Designing an antibody Fv against a bacterial DUF309 protein

The target was a bacterial DUF309 domain-containing protein, possibly a single domain of a longer chain. Its site was mostly helical, mixing aromatic and aliphatic side chains with acidic and basic patches.

Target sequence: MHKHIQKFTKCLNEERFYDAHEALEEAWFPRRFEDDKEVKLLKGFINASVSFELLKRGREQQSKKVWANYLKYRPYIFEIDSAYQNSYYQLSRLIEQRRFSIFLSFTAIKSKNAPNAIRLDVKNKYFG

Starting Fv: VH: QVQLVQSGAEVKKPGSSVKVSCKASGGTSGNYVISWVRQAPGQGLEYLGYIIPETGHTNYNEKFKGRVTITADKSTSTAYMELSSLRSEDTAVYYCARSPPRQFLPIRNEYVWGQGTMVTVSS VL: DVVMTQSPLSLPVTLGQPASISCRSSQSLLKDGDFTYLNWFQQRPGQSPRRLIYKVSNRASGVPDRFSGSGSGTDFTLKISRVEAEDVGVYYCMQESHNPYTFGQGTKLEIK

Predicted starting complex, target first:
């Protein structure tokens, strides 16, 4: 678990949102059928990174839907007993700081009539 | 381009075991899932289980009550499915299939099948 | 286990005409905060299956745009806008939302 959280954090800071979601998906996927709040919280963090990747690809409506899933599961940080509790708090802060930064950048660029400012390079190996 | 090559056809007696191999070529990186699916003659598809070769994590269809064992060798890019205590109703073509575990993004999700391995169980 | 029920099981179609295959699940494939993992596979005579559609409506790479998927919850549809001779085979829906994964019984598409 610790190595997955570290890779997620690094990738998120480097704006490699596709790679970030893969890092936690590796830990989540084997447990995805469990009825467990920590497993659902991991899905929430994955969904946050997916929301940022969808914004990169110009998919704003799909990004909003996926972001709502992050917000739904975020409170589980306070409802679980985990060795990684502090790491989850730090992840939620980083995710929400990133979201706020994206929102500010998007708003500023729209007011300057600069289209596609949120559209990052969508050419990667997984877009094919 | 990923290709999956399976071991050859087998004829087995009831009560014995069979081990089918599935070798991946052309794939080099990332996490992936190797699933096993069978098809009895003239019948539909039936899921047996999967393995994540990177971690060794497995998931099995409980219908087989521990008769199926799925393993992988990362060094040779080969997965194996072993079915024990064979019965005549286990006569089928056994397929392996490879897919990435990713389920969240609306992007291409390659799902590649092996050529199949005929396993015949007869007295 | 989630039972996947296909209709029809046999589908004779005139070349160039549309085709529609129904798949119904015994439980909702819509999971809390998750996508609906409903796939469609095609198996041509004597061949291994190939995936046509994933997550209800996404075409797999190399699949012609005459194939489309739709649906939600328990009801799903595969459509072929214009059937071609190469479309002959058996079509399976398959769910990955519940453990174990399960397939429909198959729909055999034939040219009249």

Residues are numbered sequentially along each chain, and binder residues are labeled heavy-chain or light-chain. All structures and effects on binding were computed, and none was tested by experiment.

Initially, heavy-chain F104 and L105 in CDR-H3 lay against a surface including target W28, I46, V50 and L54. Several heavy-chain residues surrounded target F29, while the light chain reached target R32, F33, K43 and K72. Each design was made from, and compared with, the best so far, called the template.

1. Heavy-chain I107L left predicted binding about the same, and the template was retained. Isoleucine at this CDR-H3 position had rested against target Y18 and R57, whereas leucine only grazed Y18. The original nonpolar contact therefore seemed to contribute little.

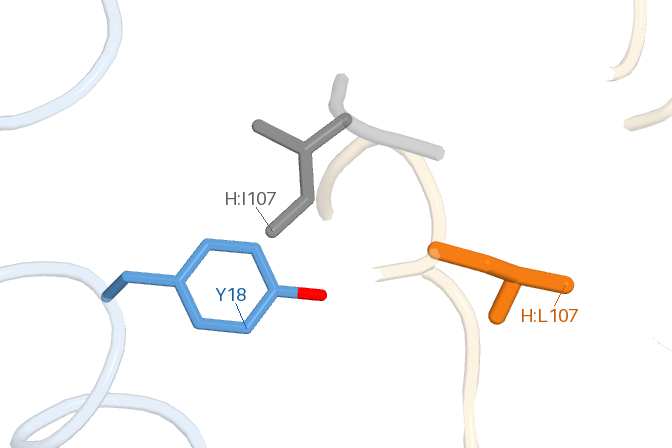
Heavy-chain I107L near target Y18, with the old binder laid onto the new pose, the old side chain gray, the new one orange and the target blue. Here and below, any dashes link polar atoms that lie close in one sampled model; the text counts only contacts that most of the models share.

2. Heavy-chain P101V/L105Y also made no clear difference and was set aside. Valine kept proline's contact with target F29. Tyrosine held on to target Y18 and L54 and hydrogen-bonded to R57, but gave up V50 and E53. Gains and losses may have balanced.

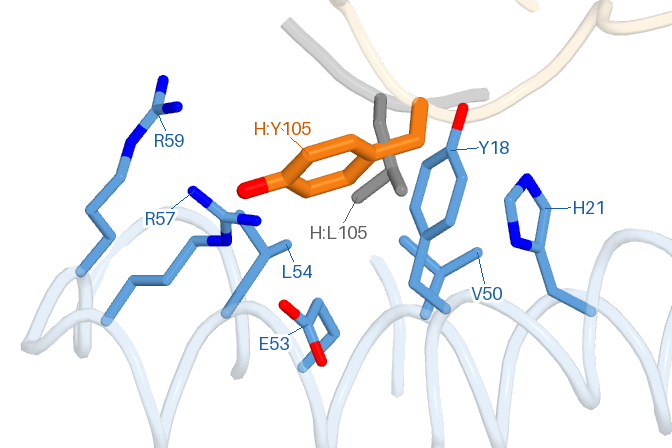
Heavy-chain L105Y among target Y18, V50, E53, L54 and R57.

3. Heavy-chain R102Y/I107D was a better predicted binder and became the template. Arginine had lain against target E25; tyrosine instead met W28, F29 and R32 and hydrogen-bonded to K43. Aspartate replaced isoleucine's packing with a salt bridge to target R57. Aromatic packing and charge pairing were both plausible benefits, but this design could not separate them.

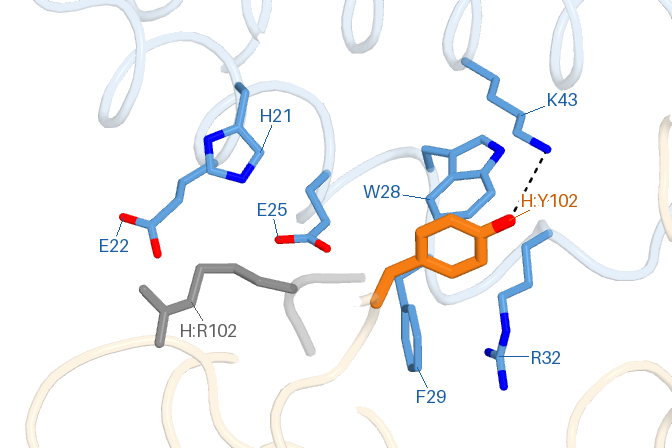
Heavy-chain R102Y with target E25, W28, F29, R32 and K43.

4. Heavy-chain H57Q with light-chain S97F gave a poorer predicted binder. In CDR-H2, glutamine touched target P30 as histidine had, and in CDR-L3, phenylalanine made hardly more contact with target F33 than serine. The contacts did not explain the decline, and neither edit was kept.

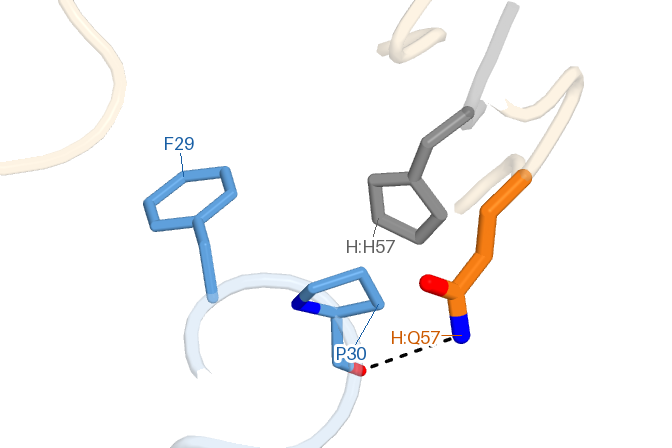
Heavy-chain H57Q beside target F29 and P30.

5. Light-chain D32M/S97E was a poorer predicted binder and was dropped. The CDR-L1 aspartate had formed a salt bridge with target K43 and backbone hydrogen bonds with K72 and Y73. Methionine merely brushed target V66, and the pose shifted. Since light-chain position 97 stayed peripheral, losing the acid beside a basic patch was the likelier cause.

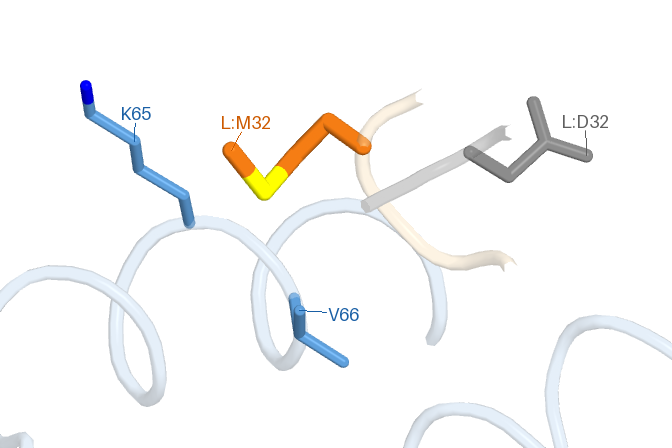
Light-chain D32M near target K65 and V66, with the old binder laid onto the new pose.

6. Light-chain G33D produced a better predicted binder and was carried forward. Glycine had scarcely reached target K72. Aspartate packed against K43, formed a salt bridge with it and made backbone hydrogen bonds with target N69 and Y73. Light-chain D34 lost its own bridge to that lysine, suggesting that the gain came from a better-placed acid and the added hydrogen bonds.

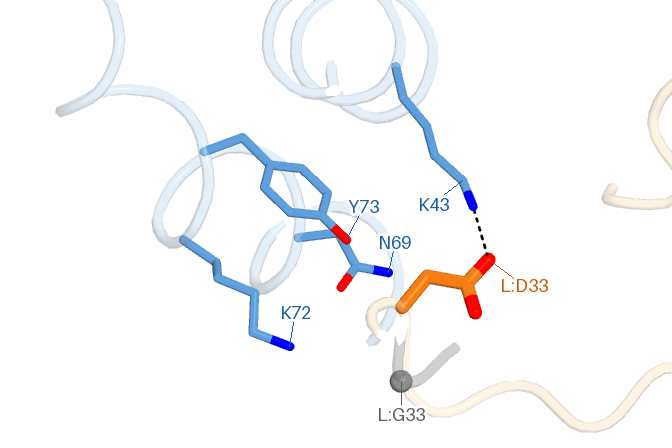
Light-chain G33D with target K43, N69, K72 and Y73.

7. With heavy-chain P101I/Q103R, the Fv became a better predicted binder and the new template. Isoleucine contacted target E26 and F29, where proline had met E25 and F29. Glutamine had lacked a stable contact, but arginine lay along target W28 and F29 and made a backbone hydrogen bond with E25. Between the edits, heavy-chain Y102 gained contacts with target E22 and E25. Together these changes apparently outweighed any repulsion between the arginine and nearby target R32.

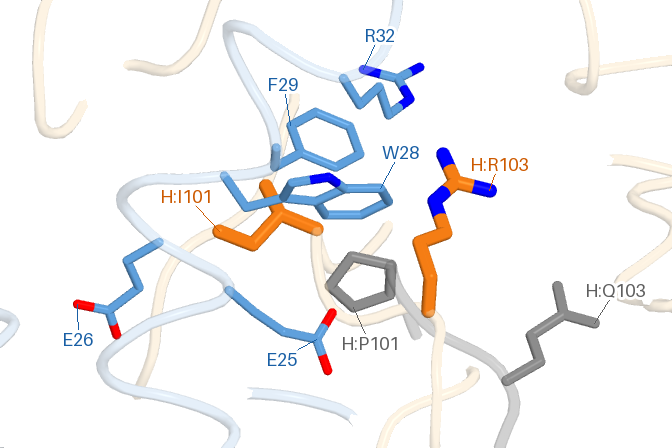
Heavy-chain P101I/Q103R with target E25, E26, W28, F29 and R32.

8. Heavy-chain R103Y made a poorer predicted binder, so arginine stayed. Tyrosine preserved the packing against target W28 and F29 and removed the like charge near R32, but lost the backbone hydrogen bond with E25. Heavy-chain I101 and Y102 also lost contact with target E26. Relieving the repulsion apparently did not compensate for disturbing the loop.

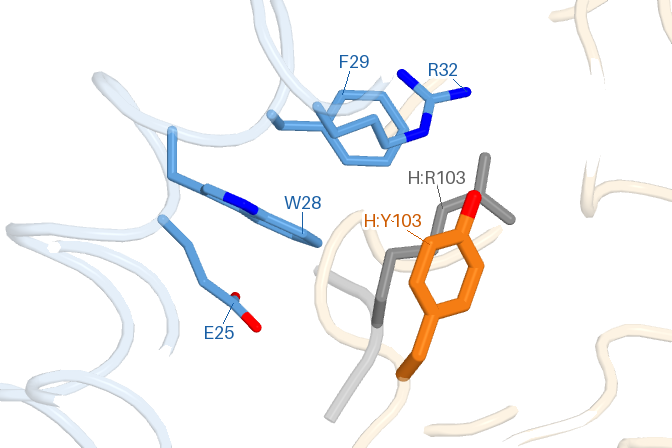
Heavy-chain R103Y with target E25, W28, F29 and R32.

9. Heavy-chain I101V with light-chain E96F was a far poorer predicted binder and was discarded. The shorter valine retained target F29 but no longer reached E26, against which heavy-chain Y102 also stopped packing. Light-chain position 96 only skimmed target F33 before and after. These modest changes did not fully explain so large a decline, and either edit could have contributed.

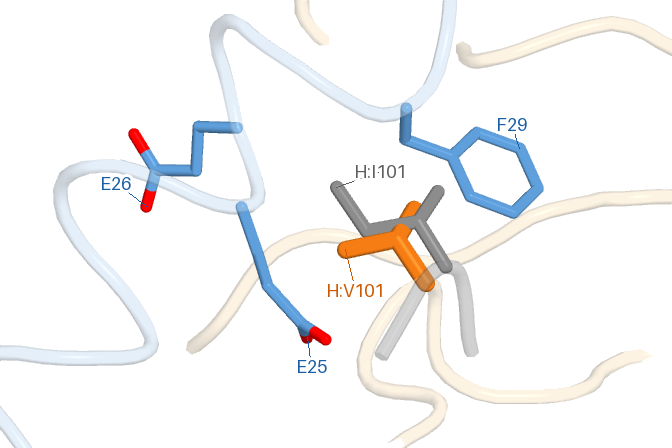
Heavy-chain I101V near target E25, E26 and F29.

10. Heavy-chain L105Y/R108L yielded a poorer predicted binder, leaving the template unchanged. Tyrosine kept all of leucine's partners and added a hydrogen bond to target H21. At heavy-chain position 108, a salt bridge with target E22 gave way to packing against Y18. Because the same tyrosine had been tolerated in design 2, the lost charge pair was the stronger suspect.

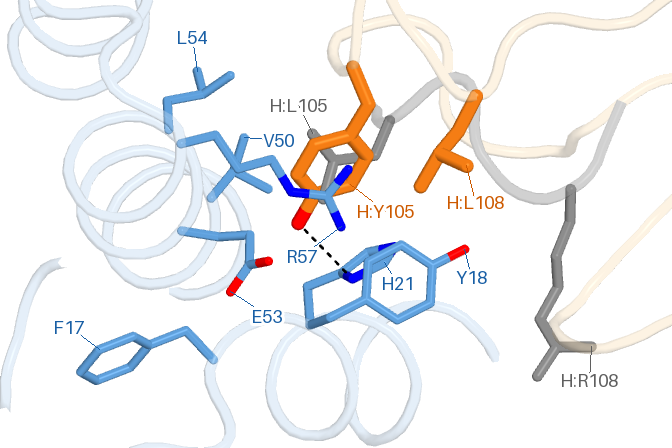
Heavy-chain L105Y/R108L with target Y18, H21, V50, E53 and L54.

11. Heavy-chain V33T, in CDR-H1, gave a better predicted binder and entered the template. Threonine resembles valine in shape but has a hydroxyl in place of one methyl group. Both rested against target F29, so the contacts offered no explanation for the gain.

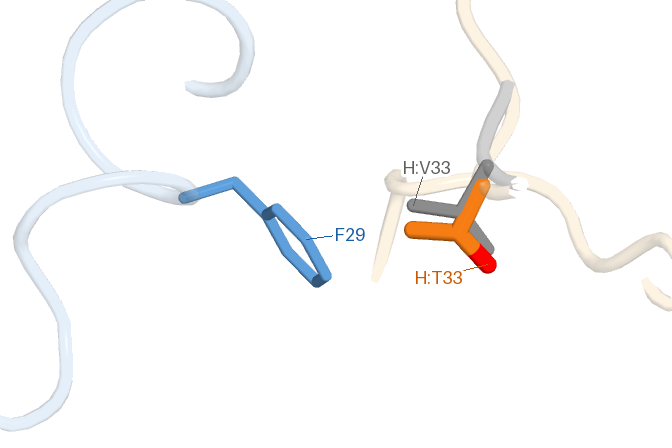
Heavy-chain V33T beside target F29.

12. Heavy-chain E110D with light-chain N99S was a comparable predicted binder and was not adopted. Neither acid at the CDR-H3 position engaged the target consistently, and serine in CDR-L3 maintained asparagine's contact with target F33. Both edits were conservative, in keeping with the outcome.

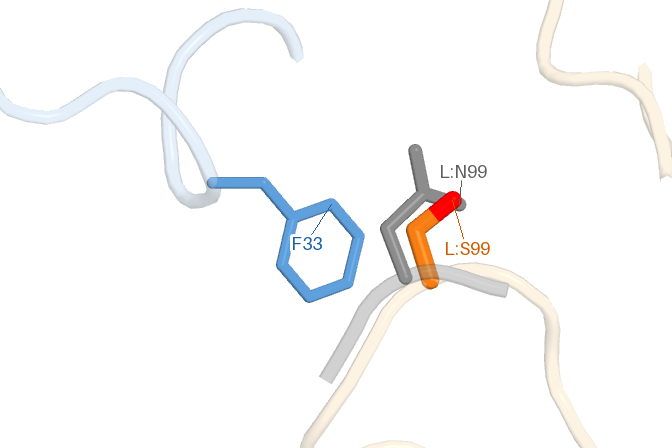
Light-chain N99S beside target F33.

13. Combining heavy-chain D107E with light-chain E96Y produced a poorer predicted binder, which was rejected. The longer acid still touched target Y18 and paired with R57, and light-chain position 96 remained at the fringe of target F33. However, heavy-chain R103 lost contact with target W28, and heavy-chain F104 with target N47. Either edit may have altered how CDR-H3 was seated.

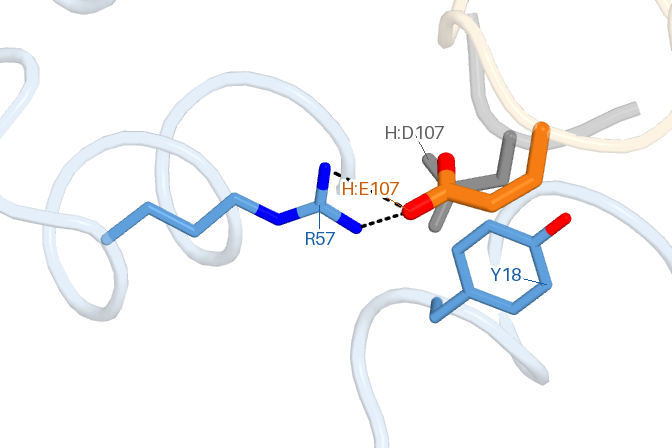
Heavy-chain D107E with target Y18 and R57.

14. Heavy-chain I101R/D107M was a far poorer predicted binder and was not kept. Arginine traded isoleucine's contact with target E26 for a salt bridge to E25, while methionine touched target R57 without pairing with its charge as aspartate had. Heavy-chain N31 and Y102 also lost interactions with target E26. The new salt bridge apparently could not offset these losses.

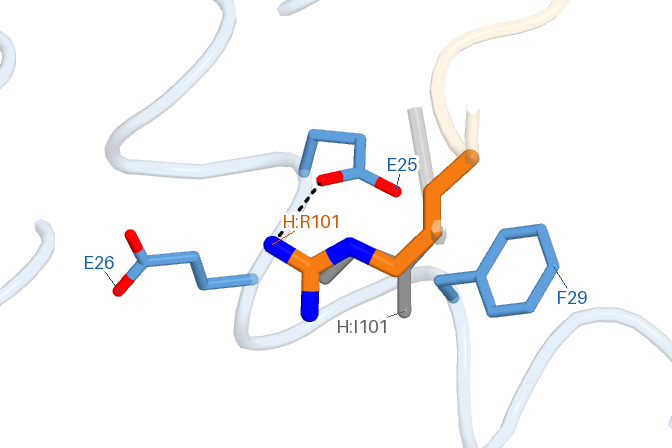
Heavy-chain I101R with target E25, E26 and F29.

15. Heavy-chain Y102R/D107I, which restored two starting residues, gave a far poorer predicted binder, and the template stood. Tyrosine had covered target E22, E25 and E26, hydrogen-bonding to the last; arginine barely reached E25 despite its complementary charge. Isoleucine lost aspartate's contacts with target Y18 and R57, and the bridge from heavy-chain R108 to target E22 also disappeared.

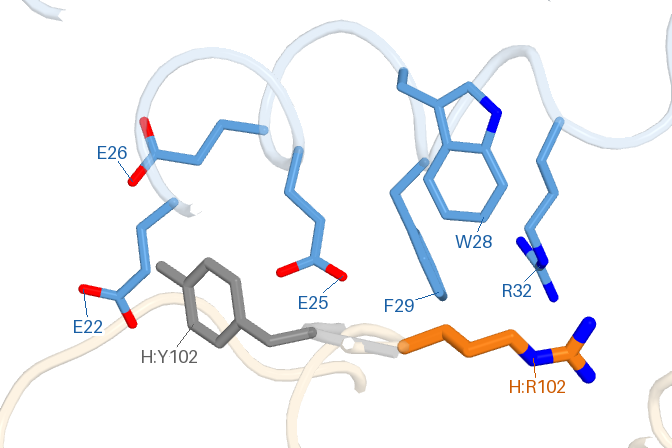
Heavy-chain Y102R near target E22, E25, E26, W28, F29 and R32.

16. Heavy-chain R103Q/D107I was set aside as a poorer predicted binder. Glutamine preserved arginine's backbone hydrogen bond with target E25 and its packing against W28 and F29. Isoleucine again found no lasting partner, making the missing salt bridge to target R57 the more probable cause.

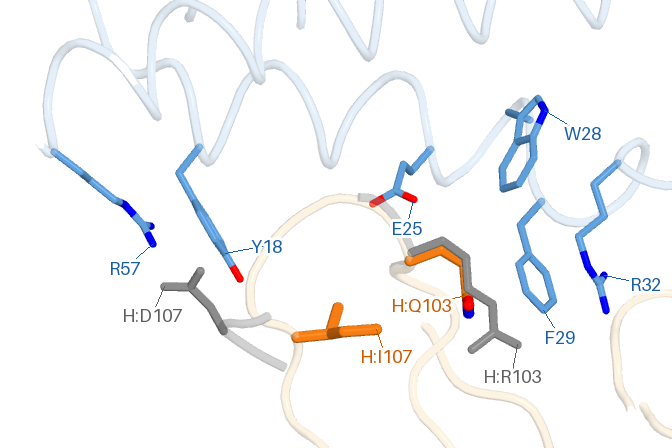
Heavy-chain R103Q/D107I with target Y18, E25, W28, F29, R32 and R57.

17. Heavy-chain Y102N was about as good a predicted binder as the template, which kept its tyrosine. Asparagine exchanged the contacts with target E22, E25 and E26 for hydrogen bonds to Y18 and H21. An aromatic ring thus seemed dispensable here when other interactions replaced it.

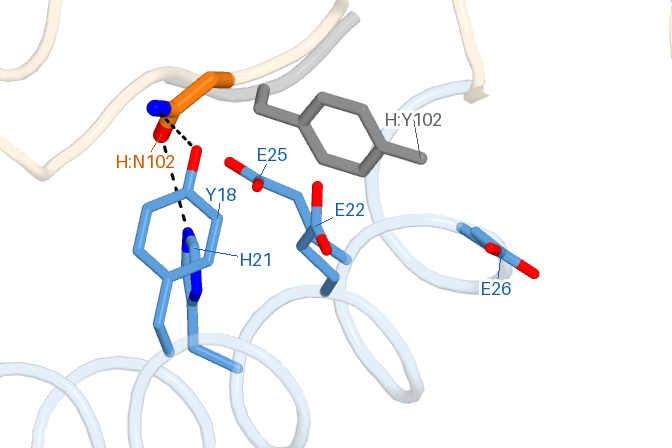
Heavy-chain Y102N with target Y18, H21, E22, E25 and E26.

Design 11 was the best overall, a far better predicted binder than the starting Fv, with a confidently modeled interface. It carried heavy-chain V33T/P101I/R102Y/Q103R/I107D and light-chain G33D.

Final Fv: VH: QVQLVQSGAEVKKPGSSVKVSCKASGGTSGNYTISWVRQAPGQGLEYLGYIIPETGHTNYNEKFKGRVTITADKSTSTAYMELSSLRSEDTAVYYCARSPIYRFLPDRNEYVWGQGTMVTVSS VL: DVVMTQSPLSLPVTLGQPASISCRSSQSLLKDDDFTYLNWFQQRPGQSPRRLIYKVSNRASGVPDRFSGSGSGTDFTLKISRVEAEDVGVYYCMQESHNPYTFGQGTKLEIK

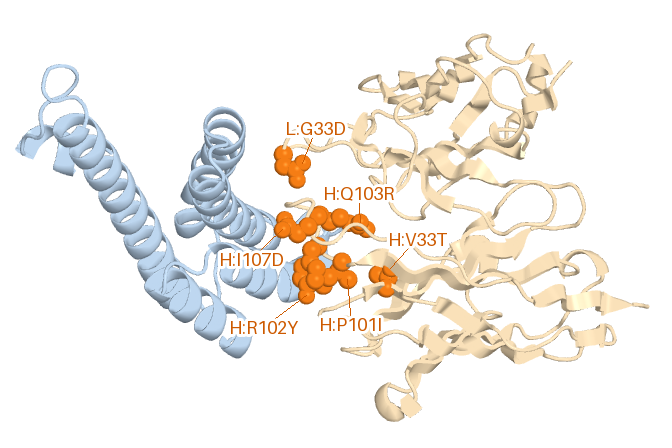
The final complex, with the target pale blue, the binder pale orange and side chains that differ from the start shown as orange spheres.

The predictions favored a CDR-H3 with nonpolar packing flanked by matched charges. Heavy-chain F104 and L105 covered the surface around target W28, I46, V50 and L54, while heavy-chain D107 and R108 paired with target R57 and E22. Along the target helix from E22 to F29, the favored heavy-chain residues were isoleucine at 101, a neutral hydrogen-bonding residue such as tyrosine or asparagine at 102, and arginine at 103. Threonine was preferred to valine at heavy-chain position 33, which joined heavy-chain Y50 and I52 around target F29. Aspartates at light-chain positions 32 and 33 suited the patch containing target K40 and K43.

The predictions disfavored tyrosine at heavy-chain position 103 and designs that put nonpolar residues in place of heavy-chain D107, heavy-chain R108 or light-chain D32. They also disfavored designs that replaced heavy-chain I101 with valine or arginine, returned arginine to heavy-chain position 102, or placed aromatics at light-chain positions 96 or 97. Apart from the tyrosine at 103, these cautions came from paired edits, so each residue's share remained uncertain.